# Designing a minibinder for a VOC domain-containing protein

The site considered here, on a VOC domain-containing protein from Actinomycetes, poses a problem of mixed chemistry. Nonpolar patches on its helices lie beside polar side chains, while nearby loops present acidic groups and exposed backbone. A binder must displace water from this surface and make up for the hydrogen bonds that the water provided.

The target sequence, which may be one domain of the full protein, is: MRRLHHHTFTFPTGQEQRVRDFYGGLLGFDEIPKPPTMRPVGVWFRSNAVELHFIPDDNFVPNRLGHPAIIVEDLDALTAHLTSHQIRVEPDARLPGYRRFHTYDHCGNQIEFLQESEEAL

The starting design, a 92-residue minibinder that meets the site with its third helix, is: MSIKEKLLSMIREHYRPYRIAERKLRNGEEASPSLIEKLEEKLRDLSAFYEEVKEAVKKNGLEDDEKLKKLMKMALSMIWSMRQLLRKLSAN

Folding the sequences together gives this model.
Amino acid sequence: MRRLHHHTFTFPTGQEQRVRDFYGGLLGFDEIPKPPTMRPVGVWFRSNAVELHFIPDDNFVPNRLGHPAIIVEDLDALTAHLTSHQIRVEPDARLPGYRRFHTYDHCGNQIEFLQESEEAL
Amino acid sequence: MSIKEKLLSMIREHYRPYRIAERKLRNGEEASPSLIEKLEEKLRDLSAFYEEVKEAVKKNGLEDDEKLKKLMKMALSMIWSMRQLLRKLSAN
Repeated sequence: MRRLHHHTFTFPTGQEQRVRDFYGGLLGFDEIPKPPTMRPVGVWFRSNAVELHFIPDDNFVPNRLGHPAIIVEDLDALTAHLTSHQIRVEPDARLPGYRRFHTYDHCGNQIEFLQESEEAL
Repeated sequence: MSIKEKLLSMIREHYRPYRIAERKLRNGEEASPSLIEKLEEKLRDLSAFYEEVKEAVKKNGLEDDEKLKKLMKMALSMIWSMRQLLRKLSAN
């Protein structure tokens, strides 16, 4: 194995704009075009090497535990940004070598953000 | 000028060029090289001053100053937003 190519979330059908508001608007991901050979539904995003796919689901239920974990260069800046927009963050210190928090999008998809930290060793 | 006044002033000075560039990106328009350079300069200046404020808080025991904490949070949120905006402008 070399690296993760992408992570796929689902979301309630018809809520594409709320997905764009959170991942594109708030988190700052770029929306990228889907290949013409793919079904013309859902939304794809990229930020550097991190690629996320969103598939609409009429039977959406959020995964209570399953989530991607994304390394960021400035966890403090992201924390301040999310909390200033009333997005709750759930920090913990249980992973040695990292500072991290979990957060949730509008429909309950969980995301983990983390940064390497020598002080967390 | 006090640390709080300077920090607030720098946050306010970033707002207008940030909004101009964000609007251009949203409309599919190219930001001029001079606008990008201005944003890069302001990001460097705010980031550098933010680090100075962190050191001053530590040296002077200001960890409990709620107004300063709020301004520092606003500065970090602006730094995040400017970094994302500059990255998007470079990808176009």

All structures and binding effects described here are computed, and none is measured. Every substitution is in the binder, and each design is made from and compared with the current lead, the best so far.

1. What does S77H do to a serine that hydrogen-bonds to the target's H81 and S84 and rests against that histidine? Predicted affinity falls sharply, and the complex has no reliable modelled arrangement. Histidine can also form hydrogen bonds, but its ring probably needs more room than this position offers.

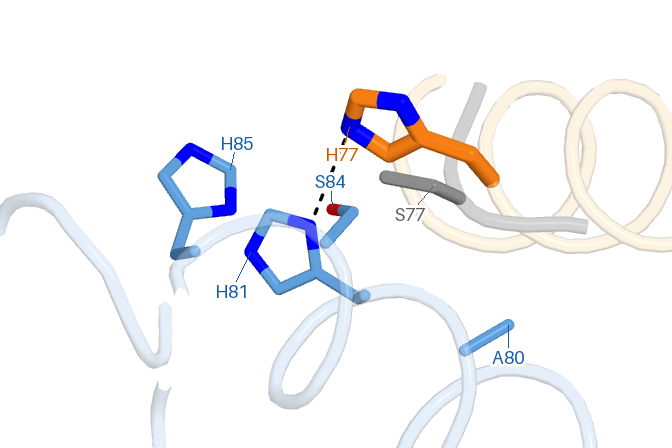
S77H is shown near the target's A80, H81, S84 and H85, with the old side chain in gray, the new one in orange and target residues in blue. Throughout, dashed lines are the polar contacts of just the one model drawn; the description keeps to bonds found in a majority of the models.

2. How does S77E fare, with a flexible acid replacing the same partner of the target's H81 and S84? It ranks far worse, with no trustworthy placement of the binder. Glutamate may be too long for the serine's hydrogen bonds, and its charge would be costly to bury.

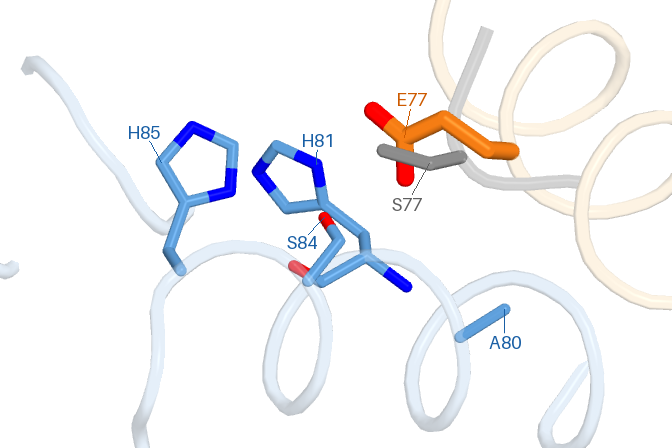
S77E is drawn with the target's A80, H81, S84 and H85.

3. Binder L76 lies against the target's D76, A77 and A80, so what follows from L76F? The substitution is expected to reduce affinity greatly, and the docking becomes uncertain. A rigid ring plausibly holds the two helices apart.

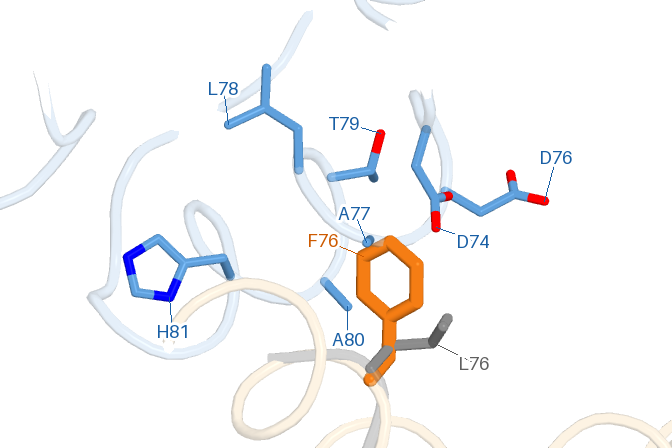
L76F, overlaid on the earlier design's pose, appears with the target's D76, A77 and A80.

4. Binder K73 touches the target's A80, T83 and S84 and hydrogen-bonds to the threonine. What is the effect of K73L? The design ranks worse and lacks a dependable pose. Leucine cannot supply that hydrogen bond, and its shape may not compensate in this setting.

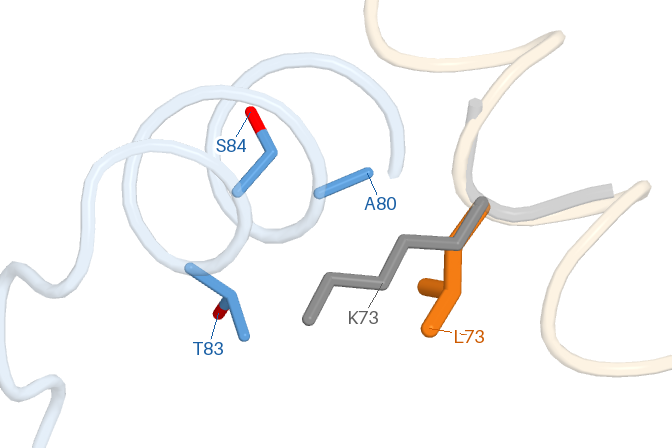
K73L is seen beside the target's A80, T83 and S84.

5. What happens with L76Y, which puts a hydroxyl-bearing ring where leucine meets the target's D76, A77 and A80? The predicted effect is strongly negative, and the binder cannot be placed with confidence. As with phenylalanine, crowding is the likely cause.

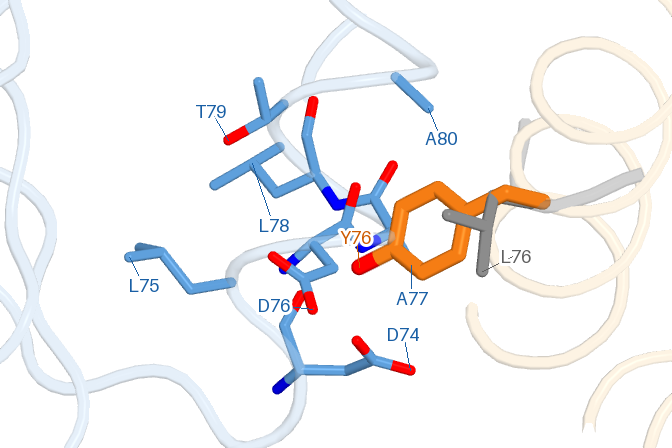
L76Y is superimposed on the earlier pose, near the target's D76, A77 and A80.

6. And what of L76G, which removes the side chain touching the target's D76, A77 and A80? Predicted affinity rises greatly, making this the current lead. Glycine only grazes the two alanines, but new contacts appear elsewhere. Binder K54 forms a salt bridge with target D76, binder I79 meets target A77, and binder W80 hydrogen-bonds to the backbone of target L27. Two hydrogen bonds are lost, from binder K73 to target T83 and from binder S77 to target S84. Glycine usually destabilizes a helix, but here its small size seems to let the surfaces settle together.

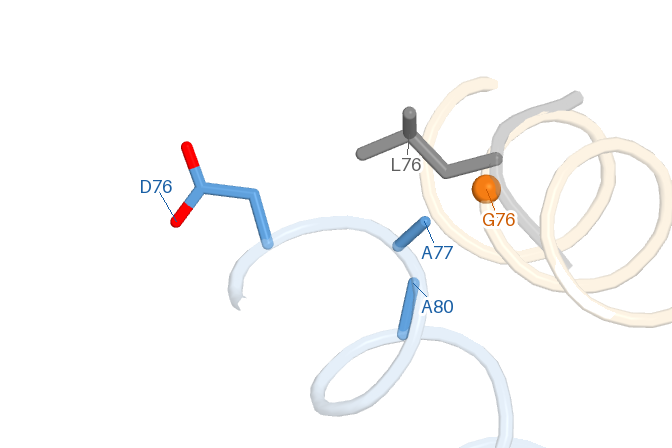
L76G is pictured with the target's D76, A77 and A80.

7. In the current lead, binder R87 forms a salt bridge with target D30, hydrogen-bonds to the backbone of target G28, and both touches and hydrogen-bonds to target S47. How does R87M compare? It is predicted to impair binding severely, and no convincing pose emerges. Methionine has much of arginine's reach but neither its charge nor its hydrogen-bond donors, which probably anchor this end of the helix.

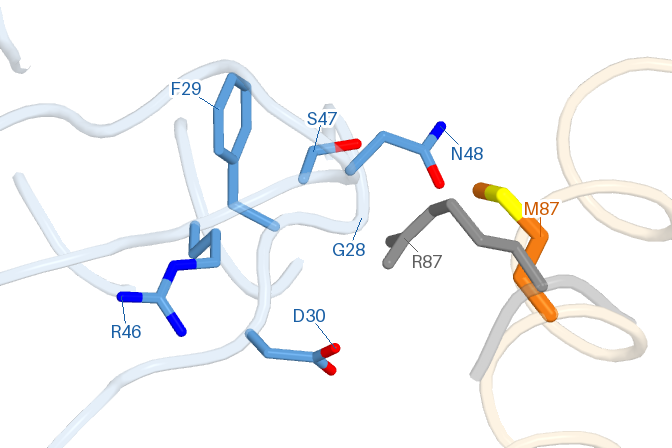
R87M is displayed with the target's G28, D30 and S47.

8. Binder S77 still touches and hydrogen-bonds to target H81. Where does S77Y leave the design? It ranks far worse, with the binder's position unresolved. Tyrosine keeps a hydroxyl but carries it on a large ring that is unlikely to fit.

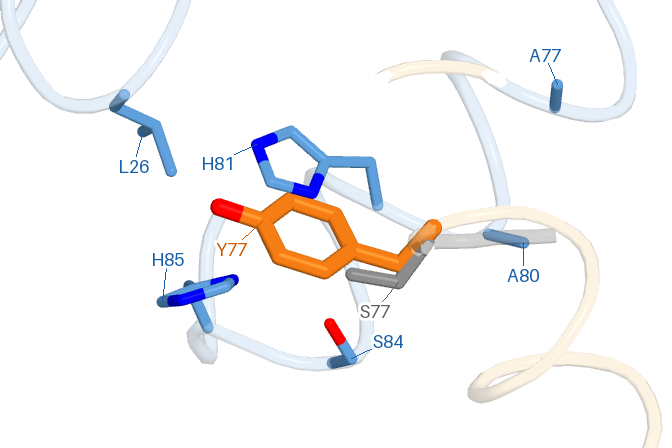
S77Y, laid over the earlier pose, is shown with the target's A80, H81, S84 and H85.

9. Binder R83 forms salt bridges with the target's E73 and D74, while binder K88 rests on its G28 and D30. What comes of R83Q/K88E? Predicted affinity drops steeply, and the modelled complex is unreliable. Removing two positive charges and adding a negative one may be unfavorable beside these acids, though neither substitution can be blamed alone.

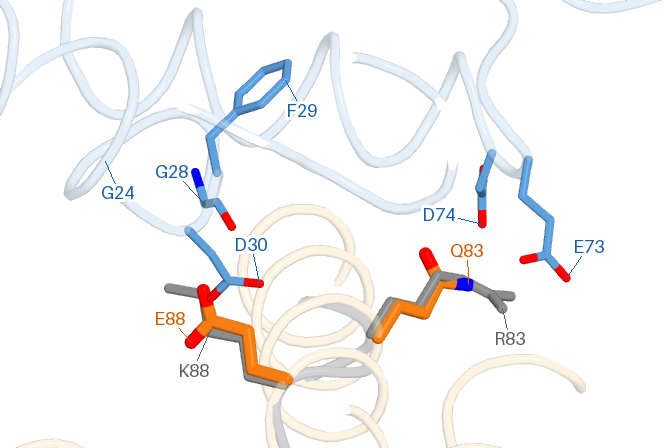
R83Q/K88E is mapped onto the earlier pose, with the target's G28, D30, E73 and D74.

10. How does Q84F change things where the binder's glutamine lies against target G28? It is expected to reduce affinity substantially, and it gives no credible pose. Target glycine leaves the loop backbone exposed, and a bulky nonpolar ring may suit that surface less than a flexible amide does.

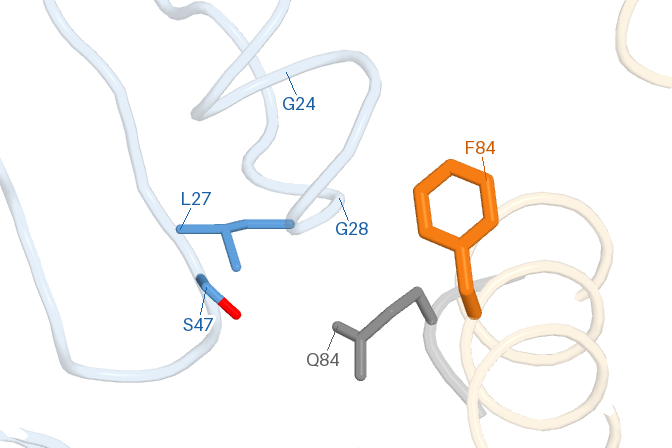
Q84F is drawn near the target's G24, L27, G28 and S47.

11. Binder S81 only brushes target H81, so what does S81Y bring? The predicted effect is negative. Tyrosine does pack against the target's H81 and H85, and the contacts do not explain why the design loses ground. Touching more of the target is not always an advantage.

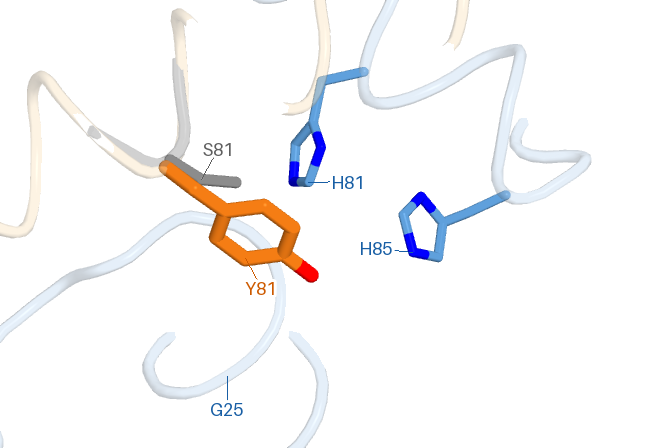
S81Y appears beside the target's G25, H81 and H85.

12. What about S77V, a small branched replacement for the serine hydrogen-bonded to target H81? Predicted affinity falls a long way, and the binding geometry is left in doubt. Valine lacks the hydroxyl and adds width near the backbone, and either could matter.

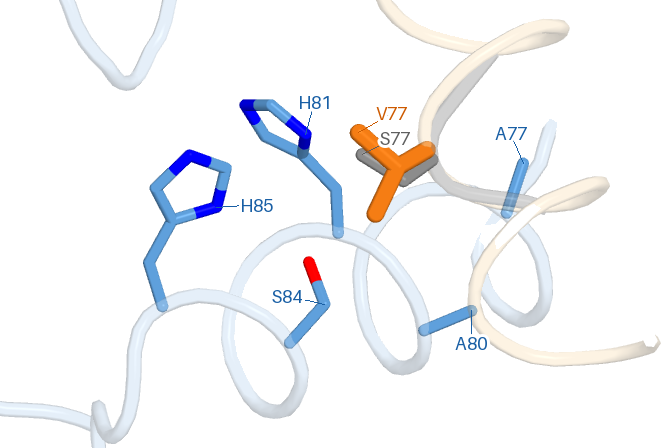
S77V is set on the earlier pose among the target's A77, A80, H81 and S84.

13. Binder W80 packs against the target's V72, A77, L78 and H81 and hydrogen-bonds to the backbone of its L27. How does W80F rank? It ranks far worse. Phenylalanine touches the target's L27, A77, L78 and H81, but it misses V72 and cannot donate the hydrogen bond. Binder R87 also loses its hydrogen bond to target S47, although binder K58 gains a salt bridge with target E119 and binder S77 regains its hydrogen bond to target S84. The pocket appears to favor tryptophan for both its size and its ring NH.

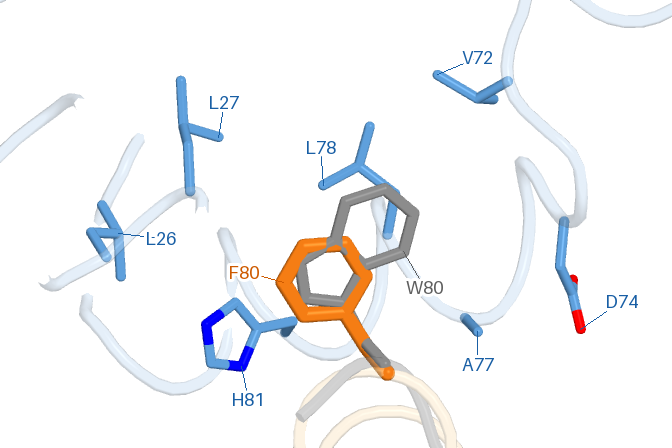
W80F is shown with the target's L27, V72, A77, L78 and H81.

14. With glycine now at binder position 76, what does S77E do in place of the serine bonded to target H81? Again it is predicted to impair binding heavily, without a settled pose. Trimming the neighbor apparently does not make this position hospitable to a long, charged side chain.

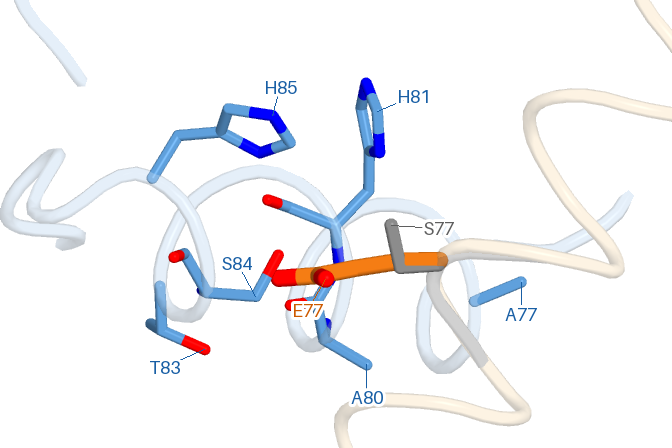
S77E, placed on the earlier design's pose, is seen with the target's A80, H81, S84 and H85.

15. Binder K73 now touches the target's T83 and S84 without a hydrogen bond. What results from K73I? It is expected to enhance affinity greatly and becomes the current lead. Isoleucine keeps both contacts, and binder S77 recovers its hydrogen bond to target S84. A compact nonpolar group may sit better here than a lysine whose charge has no partner. Leucine fared differently, but it has another shape and was tried while the lysine still had its hydrogen bond, so either shape or context could account for the contrast.

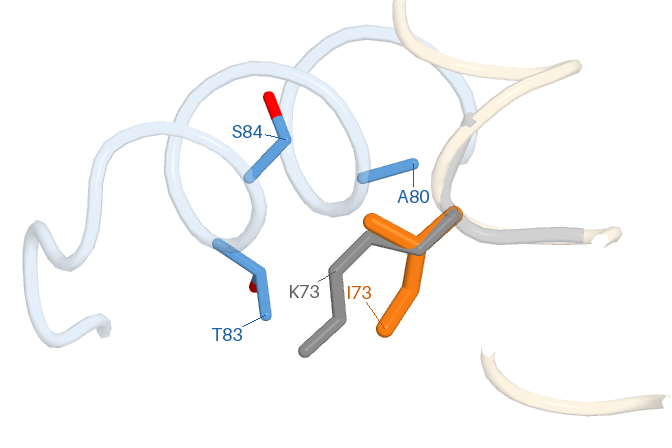
K73I is pictured against the target's A80, T83 and S84.

16. Binder S47, on the second helix, has no steady contact with the target, while binder R83 pairs with the target's E73 and D74. What is the outcome of S47R/R83M? The design ranks better and takes over as the current lead. Binder R47 forms a salt bridge with target D74, binder M83 packs against the target's E73 and D74, and binder E51 no longer sits close to the like charge of D74. The pair seems to divide charge pairing and packing between two helices, but their separate contributions are unknown.

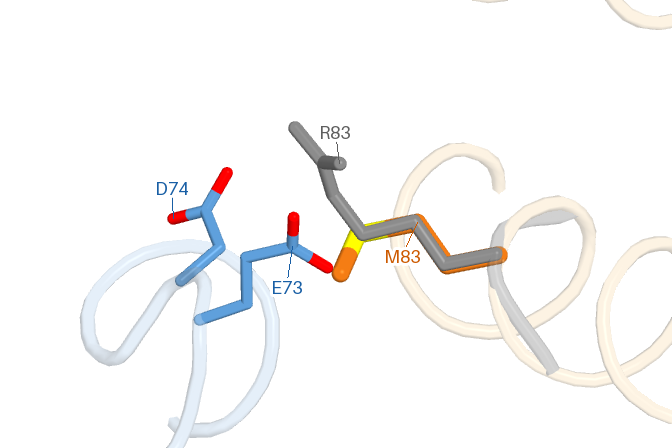
R83M is drawn with the target's E73 and D74.

17. Binder L86 makes no lasting contact with the target, so does L86I matter? Predicted affinity is essentially unchanged, and the current lead stays. Isoleucine makes no steady contact either, as might be expected of a conservative swap away from the interface.

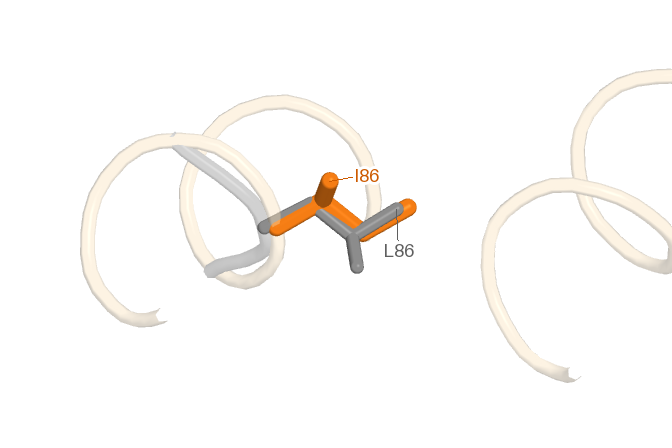
L86I is shown with no target residue near enough to be drawn.

18. Binder R47 pairs with target D74, and binder K88 lies on the target's G28 and D30. How does R47S/K88E turn out? The predicted effect is large and negative. The salt bridge disappears, binder E88 sits near the like charge of target D30, and binder E51 is again close to target D74. Binder K54 gains packing against target D76, and binder K58 gains a salt bridge with target E119. Repulsion at both acidic spots probably outweighs these additions, though the two substitutions are not tested separately.

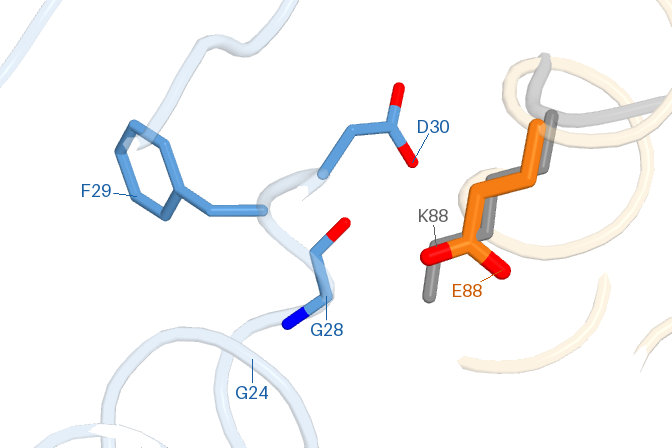
K88E appears with the target's G24, G28, F29 and D30.

19. What follows from R87E/K88F, which replaces the arginine bonded to the target's G28, D30 and S47 along with the lysine touching its G28 and D30? The design ranks far worse and has no well-defined pose. Reversing the charge facing target D30 is a plausible cause, consistent with the result for R87M, but the phenylalanine may also contribute.

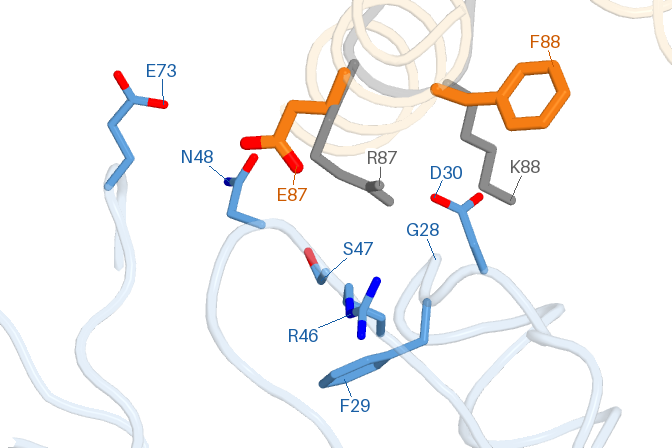
R87E/K88F is overlaid on the earlier pose, near the target's G28, D30, R46 and S47.

The best design overall is design 16, which carries S47R/K73I/L76G/R83M. It ranks far better than the starting design, and its interface is predicted with confidence.

Its sequence is: MSIKEKLLSMIREHYRPYRIAERKLRNGEEASPSLIEKLEEKLRDLRAFYEEVKEAVKKNGLEDDEKLKKLMIMAGSMIWSMMQLLRKLSAN

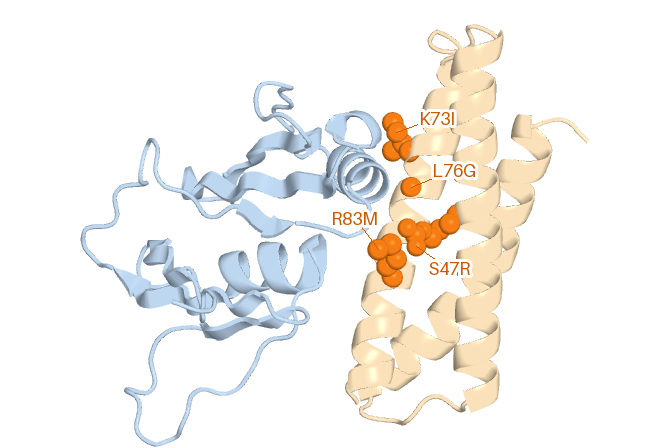
The final complex shows the target in pale blue and the binder in pale orange, with side chains that differ from the start as orange spheres.

At the center of this site, the predictions favor one large side chain with small ones nearby. Binder W80 packs against the target's V72, A77, L78 and H81 and donates a hydrogen bond to the backbone of its L27. Glycine at binder position 76 appears to allow a close approach, and serine at 77 hydrogen-bonds to the target's H81 and S84. Around them, binder I73 covers the target's T83 and S84, binder I79 meets target A77, and binder Q84 lies on target G28.

At the acidic edges, the predictions favor positive charge. Binder R87 ties together the target's G28, D30 and S47, with binder K88 alongside. Binder K54 pairs with target D76, and binder R47 pairs with target D74, supported as a combination with methionine at binder position 83.

The computed results argue against aromatic rings at binder positions 76, 81 and 84, anything larger than serine at 77, a smaller ring at 80, and loss of the arginine at 87. Acids facing target D30 also look unfavorable, although that evidence comes only from paired substitutions.